# Antibody substitutions against a DUF192 domain-containing protein

Target, from Candidatus Atribacteria bacterium RBG_16_35_8: MNLIEKTSKELIAAEVIEANTFFDKLFGLITRRRLRDREGFLIENCNGIHTFWMRYSIDVVFLDKKNQVLAIYYGIKPFRATPFIKNAFFVLEFNSGTIEKTSLMPGDLISFES

Starting antibody Fv: VH: QVQLQESGPGLVKPSETLSLTCTVSGFSLDGLVIHWVRQAPGKGLEWLGVILSTGQAKYNTPFTSRLTISVDTSKNQFSLKLSSVTAADTAVYYCARFKERVFDHWGQGTLVTVSS VL: EIVLTQSPDFQSVTPKEKVTITCRASQSVRTNLHWYQQKPDQSPKLLIKHATTLHSGIPSRFSGSGSGTDFTLTINSLEAEDAATYYCQQRMGSTITFGQGTKLEIK

The two are predicted to dock like this:
């Protein structure tokens, strides 16, 4: 499943890994292998994240129910937290530096495509 | 129809803070993306920054220390504040709707002159 | 930052002639290049979006072409009302930039 910016058709990630268990949603990336550079980690029904106990920095993108980018946080270090983001429904996590290499800005629309 | 209207003081003294508002009418604020763009007299267009109606903003690099863009959803207003102004900040200031990576609606613009 | 360089800066033109304005990007913007018209004392108006797509309500004498780094705005039969300054704009990177503008005047 590709992650694409809908207008430019820019590929943001070549593979999206979904948090589909209670533990995946609770722990996020804490207990998982480090993402590959082509990968994103999707958490549904989430409006804030923390990096406590993580061993590396991540980039974080918040989306609403219509897949509009609400906020972007670059290179969040371990032992940090984001604010709660109003209207956020999805969170995408990436290796640090991934989103900075893209043209993504607040207000852009995201598409999940096969 | 989407309507955007800039307003502000017209004249600002050097070193003071320039404050502008952009009033939006004719549509929902849900998902609205507003940019501020300025144009010095006889010069080209310069992008200042973007704000989403949820309050999330991003600024053009030269302005990150002086620029604040905000929204008051109860008044359908977006605001711009630029601190420590000089004569170089004299310009027509526009707010514009950004959709599908283009500026499809522009306000009429408001001239701000920085002069002693 | 992606720099857009327009050519020419200024052109004096005769009605009914074909006019060509170019925009060169310092790096590829693929098709994320847009054209605006600004008449004296007016706000910019969108002409062409995504390199080639004519915006609604814009006369068919306007067209856009190009991809990557080299883009062209063409006015196939210039009318007097087309005297204006034209700007290209991109948002392929994380910021928005405009070309320096091309002013067209009627001879």
């Amino acid at each position: 499943m590709n992650l694409i910016e809908k207008t430019s058709k820019e590929l943001i990630a070549a593979e999206v890994i979904e948090a589909n268990t209670f533990f995946d949603k609770l722990f996020g990336l804490i207990t998982r292998r480090r993402l590959r550079d082509r990968e994103g980690f999707l958490i549904e029904n989430c409006n804030g994240i923390h990096t406590f106990w993580m061993r590396y920095s991540i980039d974080v993108v918040f989306l609403d129910k219509k897949n509009q980018v609400l906020a972007i946080y670059y290179g969040i270090k371990p032992f940090r937290a984001t604010p709660f983001i109003k209207n956020a429904f999805f969170v995408l996590e990436f290796n640090s530096g991934t989103i900075e290499k893209t043209s993504l800005m607040p207000g852009d629309l995201i598409s999940f495509e096969s | 129809q989407v309507q955007l209207q800039e307003s502000g003081p017209g004249l600002v003294k050097p070193s003071e803070t320039l404050s502008l508002t952009c009033t939006v009418s004719g549509f929902s604020l849900d998902g609205l993306v507003i940019h501020w763009v300025r144009q010095a007299p006889g010069k080209g267009l310069e992008w200042l920054g973007v704000i989403l109606s949820t309050g999330q903003a991003k600024y053009n690099t030269p302005f990150t220390s002086r620029l604040t863009i905000s929204v008051d959803t109860s008044k359908n207003q977006f605001s711009l504040k630029l601190s420590s102004v000089t004569a170089a900040d004299t310009a027509v200031y526009y707010c514009a709707r950004f959709k599908e990576r283009v500026f499809d609606h522009w306000g009429q613009g408001t001239l701000v002159t920085v002069s002693s | 930052e992606i720099v857009l360089t327009q050519s020419p800066d200024f052109q004096s033109v005769t009605p009914k002639e074909k006019v060509t304005i170019t925009c060169r990007a310092s790096q590829s913007v693929r098709t994320n290049l847009h054209w605006y018209q600004q008449k004296p004392d007016q706000s910019p108006k969108l002409l062409i979006k995504h390199a080639t797509t004519l915006h609604s309500g814009i006369p068919s004498r306007f067209s856009g072409s190009g991809s990557g780094t080299d883009f062209t705005l063409t006015i196939n039969s210039l009318e007097a009302e087309d005297a204006a300054t034209y700007y290209c704009q991109q948002r392929m990177g994380s910021t928005i930039t405009f070309g320096q503008g091309t002013k067209l005047e009627i001879k």

The site combines the target's hydrophobic L70, M105 and P106 with charged E5, E10, K66 and D108. Antibody residues are marked HC (heavy chain) or LC (light chain), and unmarked residues are the target's. Numbering is sequential along each chain.

All structures and binding changes here are computed, and none is confirmed by experiment. Each mutant is made from and compared with the baseline, the best design so far.

## The CDR3 loops

Problem: If the baseline acquires HC E100Q, which way does binding move?

Solution: Downward, by prediction. HC E100 only grazes target T7, and the mutant cannot be placed reliably. The negative charge may matter, but this contact does not show why.

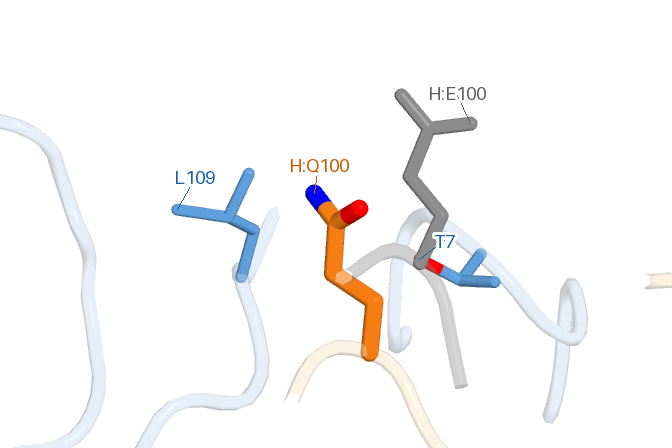
HC E100Q near target T7 and L109, with the old side chain gray, the new one orange and target residues blue. Dashes in these pictures mark polar contacts in a single prediction; the discussion ignores those that don't recur across predictions.

Problem: Does LC S94G make a better or a worse binder?

Solution: A better predicted binder, and it becomes the baseline. Serine brushes target M105, while glycine lightly touches Y74, L104 and M105. Contacts also appear elsewhere, including a salt bridge from LC R30 to E10. Removing the side chain may let the antibody settle more closely.

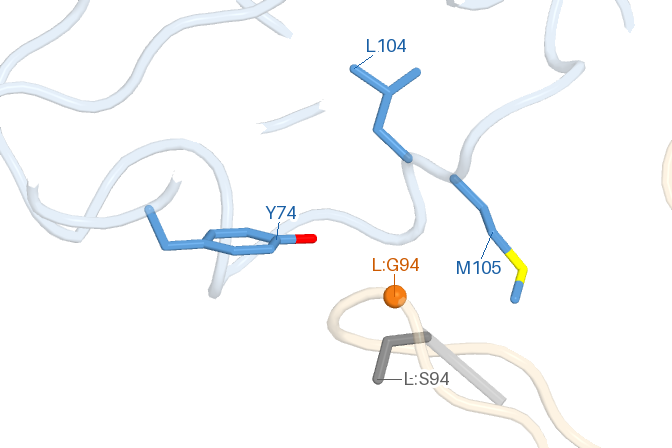
LC S94G beside target Y74, L104 and M105.

## CDR-H1, CDR-H2 and CDR-L1

Problem: With HC G31N/LC R30M swapped in, does the antibody hold on any differently?

Solution: Yes, its predicted hold is far weaker. In the baseline, the HC G31 backbone hydrogen-bonds to target Q68, and LC R30 pairs with E10. The mutant has no dependable pose. Methionine cannot form a salt bridge, but either substitution could be responsible.

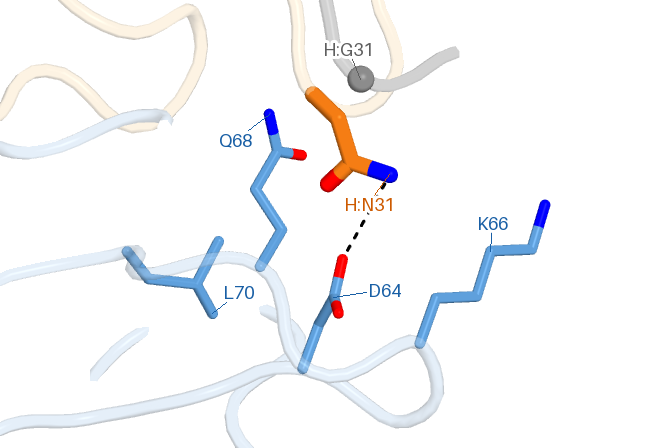
HC G31N near target D64, K66, Q68 and L70.

Problem: Where does binding go with HC T54S?

Solution: Sharply downward in the prediction. Threonine rests against target N87, and serine lacks its methyl group. With the mutant's placement uncertain, the size of the loss is unexplained.

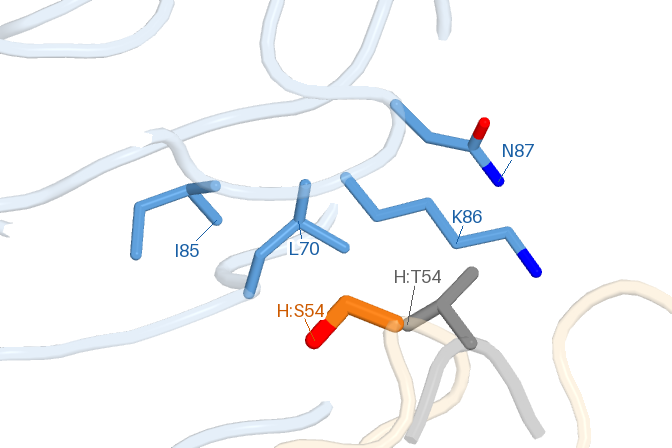
HC T54S overlaid on the baseline pose, near target L70, I85, K86 and N87.

Problem: Is HC L52W/LC R30F a better or a worse binder?

Solution: A far worse one, as modelled, with no trustworthy pose. HC L52 normally sits against target L70 and P106, where tryptophan may be too large. Phenylalanine also removes the charge that pairs with E10, and the two effects cannot be separated.

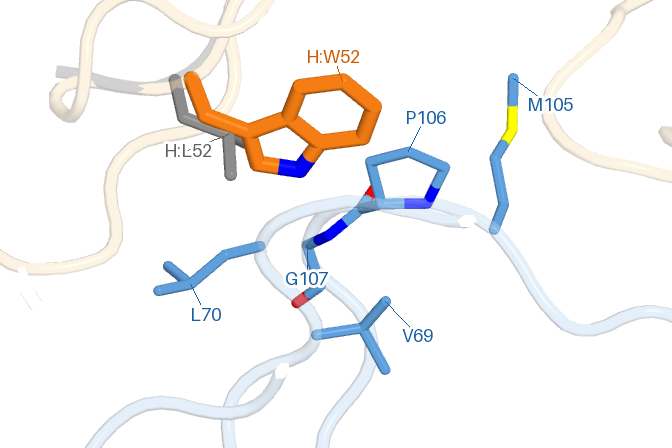
HC L52W overlaid on the baseline pose, near target L70, P106 and G107.

## Around target M105 and D108

Problem: Does LC R91W change the antibody's grip?

Solution: Yes, it is expected to loosen. Tryptophan retains arginine's hydrogen bond to the target S103 backbone and its packing against M105, but loses the salt bridge to D108. Added packing against S103 apparently cannot replace that charge pair.

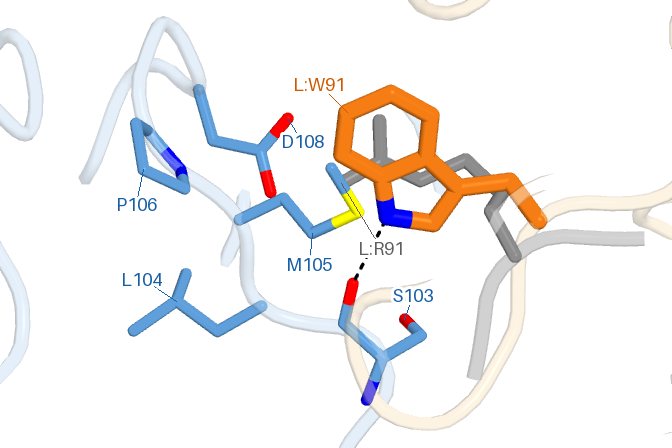
LC R91W beside target S103, M105 and D108.

Problem: In which direction does LC I96L move binding?

Solution: Predicted binding falls. Isoleucine lies against target M105, whereas leucine makes no consistent target contact. The two are the same size, so the position of the branch probably matters.

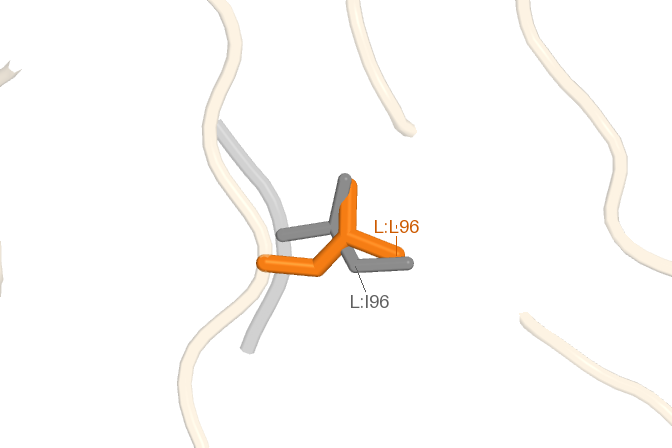
LC I96L, with the baseline antibody overlaid on the mutant pose.

## The CDR1 loops

Problem: Does LC R30K improve or worsen the binder?

Solution: Neither; predicted binding stays comparable, and the baseline keeps arginine. Lysine preserves the salt bridge to target E10, suggesting that either positive side chain serves.

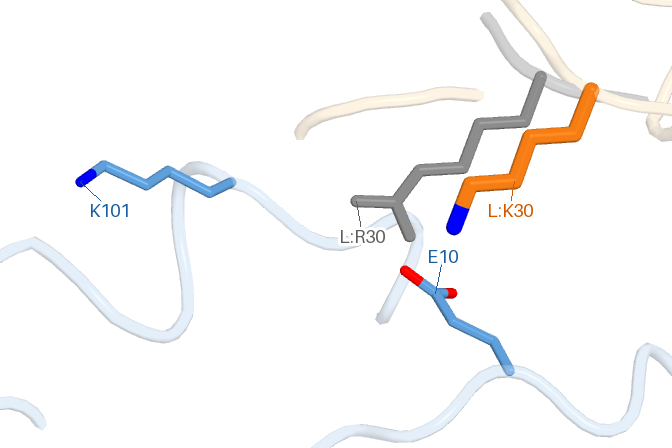
LC R30K near target E10 and K101.

Problem: If we swap in HC G31Q, does the hold change?

Solution: Yes, the computed hold weakens greatly. Glycine bonds to target Q68 through its backbone, and the mutant finds no reliable placement. Together with the mutant containing HC G31N, this suggests tight space or a backbone shape that favors glycine.

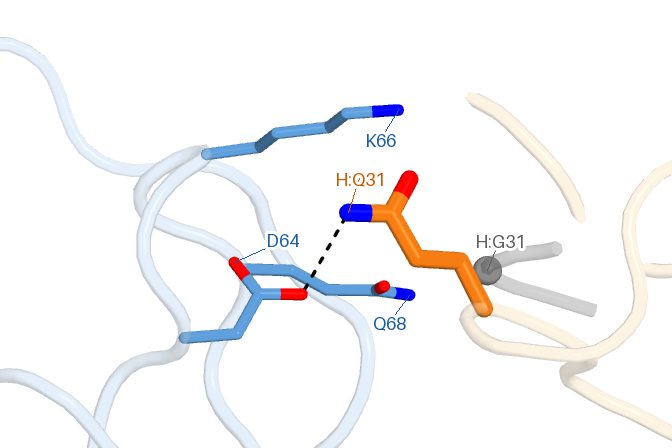
HC G31Q near target D64, K66 and Q68.

## The heavy chain facing target L70, M105 and P106

Problem: If the baseline takes HC H35Y, which way does binding go?

Solution: Downward, in the model. Histidine packs against target M105, which tyrosine only skims. HC W47 also loses M105, and HC Q56 loses L70, so the larger ring may disturb the surrounding fit.

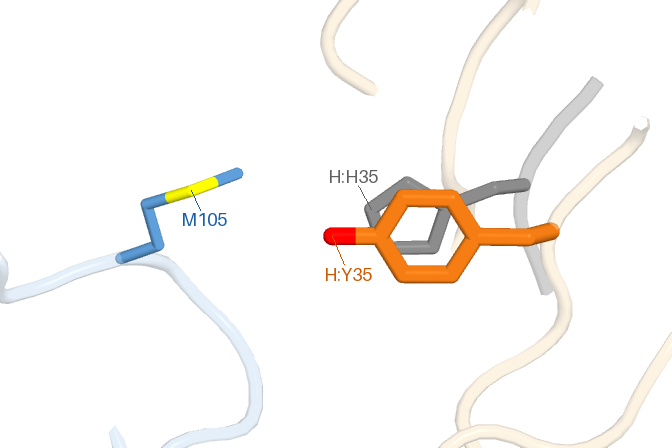
HC H35Y beside target M105.

Problem: Does HC T54S/Q56N give a better or a worse binder?

Solution: A better one by prediction, and both substitutions join the baseline. HC N56 keeps glutamine's contact with target L70 and its hydrogen bond to the K86 backbone, but gives up I85. HC S54 only brushes L70, K86 and N87.

Since HC T54S alone fares far worse on the same baseline, HC Q56N appears to rescue it, perhaps because the shorter side chains fit well together. HC Q56N alone is untested.

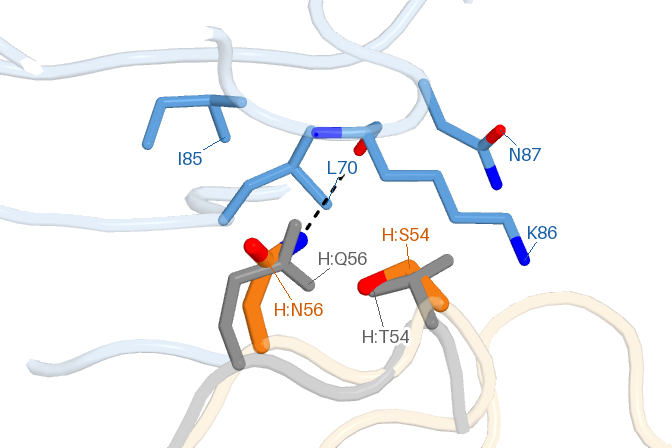
HC T54S/Q56N near target L70, I85, K86 and N87.

Problem: Does the antibody hold on differently with HC K58Y?

Solution: Yes, it is predicted to lose hold. Tyrosine keeps lysine's contact with target P106 and adds A71, but HC N56 loses L70. The ring may gain its contact at a neighbor's expense.

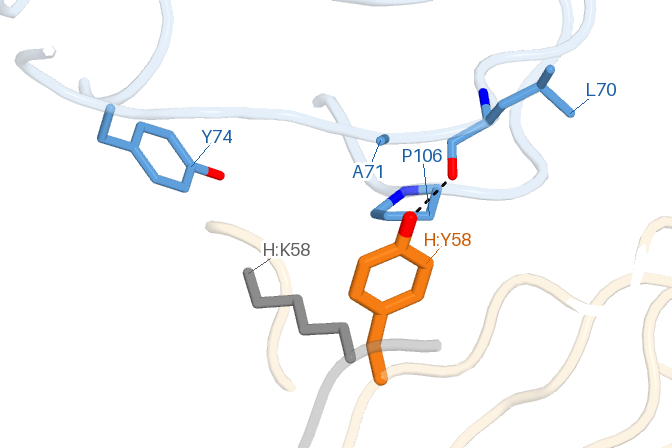
HC K58Y near target L70, A71, Y74 and P106.

## The CDR3 loops along target T102 to D108

Problem: Which way does binding move with LC G94Y?

Solution: Steeply downward, as computed. In place of glycine's light contacts, tyrosine presses against target T102, S103 and M105 and hydrogen-bonds to the T102 backbone. However, the pose shifts. Despite other new contacts, HC D30 loses its salt bridge to K66, and HC W47 leaves M105. Glycine outranks both serine and tyrosine, suggesting there is little room here.

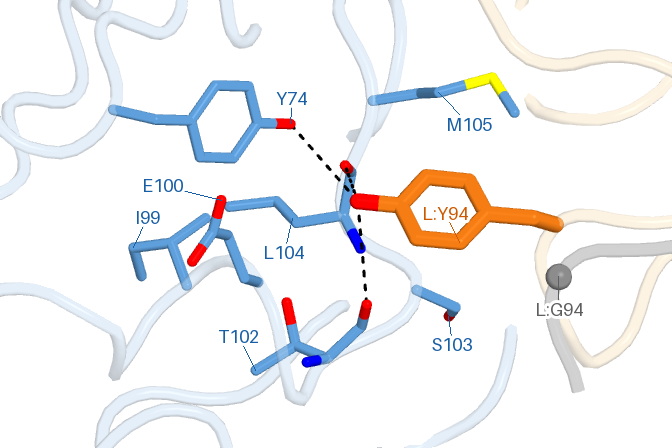
LC G94Y near target T102, S103 and M105, with the baseline antibody overlaid on the mutant pose.

Problem: Is the binder better or worse with LC M92H?

Solution: Worse, by prediction. Methionine touches target T102 and S103, while histidine reaches only S103. Hydrogen bonds from LC G93 and LC R30 to the target backbone also disappear. The flexible methionine may follow this target loop better than a rigid ring can.

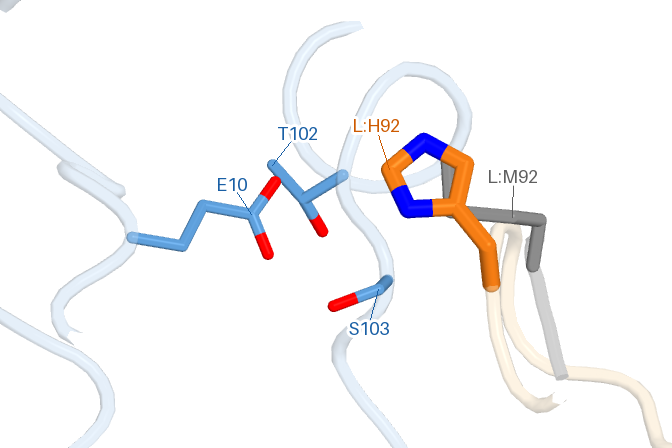
LC M92H near target E10, T102 and S103.

Problem: With HC F98E swapped in, is the hold any different?

Solution: Yes, it is predicted to strengthen, and the substitution is kept. Phenylalanine scarcely touches target D108, and glutamate puts a like charge near it, which would ordinarily repel. HC R101 also loses a hydrogen bond to S8. These contacts do not explain the gain.

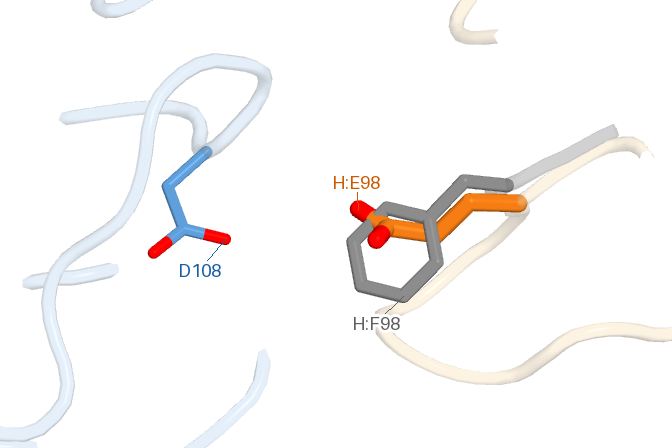
HC F98E beside target D108.

## The whole interface

The best design carries HC T54S/Q56N/F98E and LC S94G. Its predicted binding is far better than the starting antibody's, and its interface is modelled with confidence.

Its sequence: VH: QVQLQESGPGLVKPSETLSLTCTVSGFSLDGLVIHWVRQAPGKGLEWLGVILSSGNAKYNTPFTSRLTISVDTSKNQFSLKLSSVTAADTAVYYCAREKERVFDHWGQGTLVTVSS VL: EIVLTQSPDFQSVTPKEKVTITCRASQSVRTNLHWYQQKPDQSPKLLIKHATTLHSGIPSRFSGSGSGTDFTLTINSLEAEDAATYYCQQRMGGTITFGQGTKLEIK

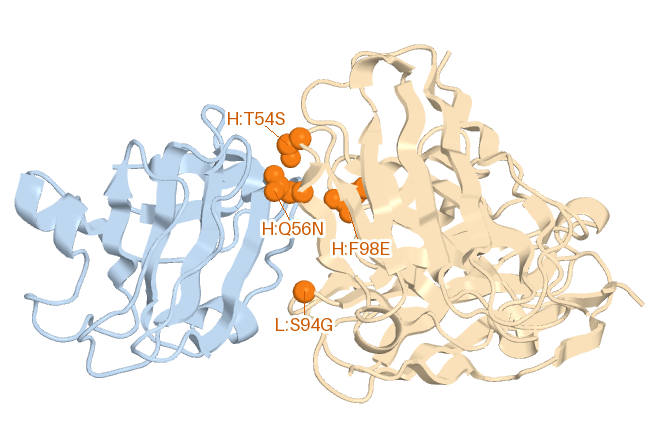
The final complex, with the target pale blue, the antibody pale orange and side chains that differ from the start as orange spheres.

The predictions favor positive side chains facing the target's acidic residues: LC R91 at D108, and arginine or lysine at LC position 30 for E10. HC R101 pairs with E5 and D108, and HC D30 with K66, though neither antibody position is varied here.

They also favor closely fitted packing, with HC W47 and LC I96 at M105, HC L52 at L70, and LC M92 at S103. Glycine is preferred at HC position 31 and LC position 94. The short polar HC S54 and HC N56 are favored as a pair, and HC E98 is favored for no evident reason.

The changes to avoid are removing the charge partners, replacing those glycines, making HC T54S alone, and adding bulky aromatic rings around target M105 and P106, even where a ring makes new contacts of its own.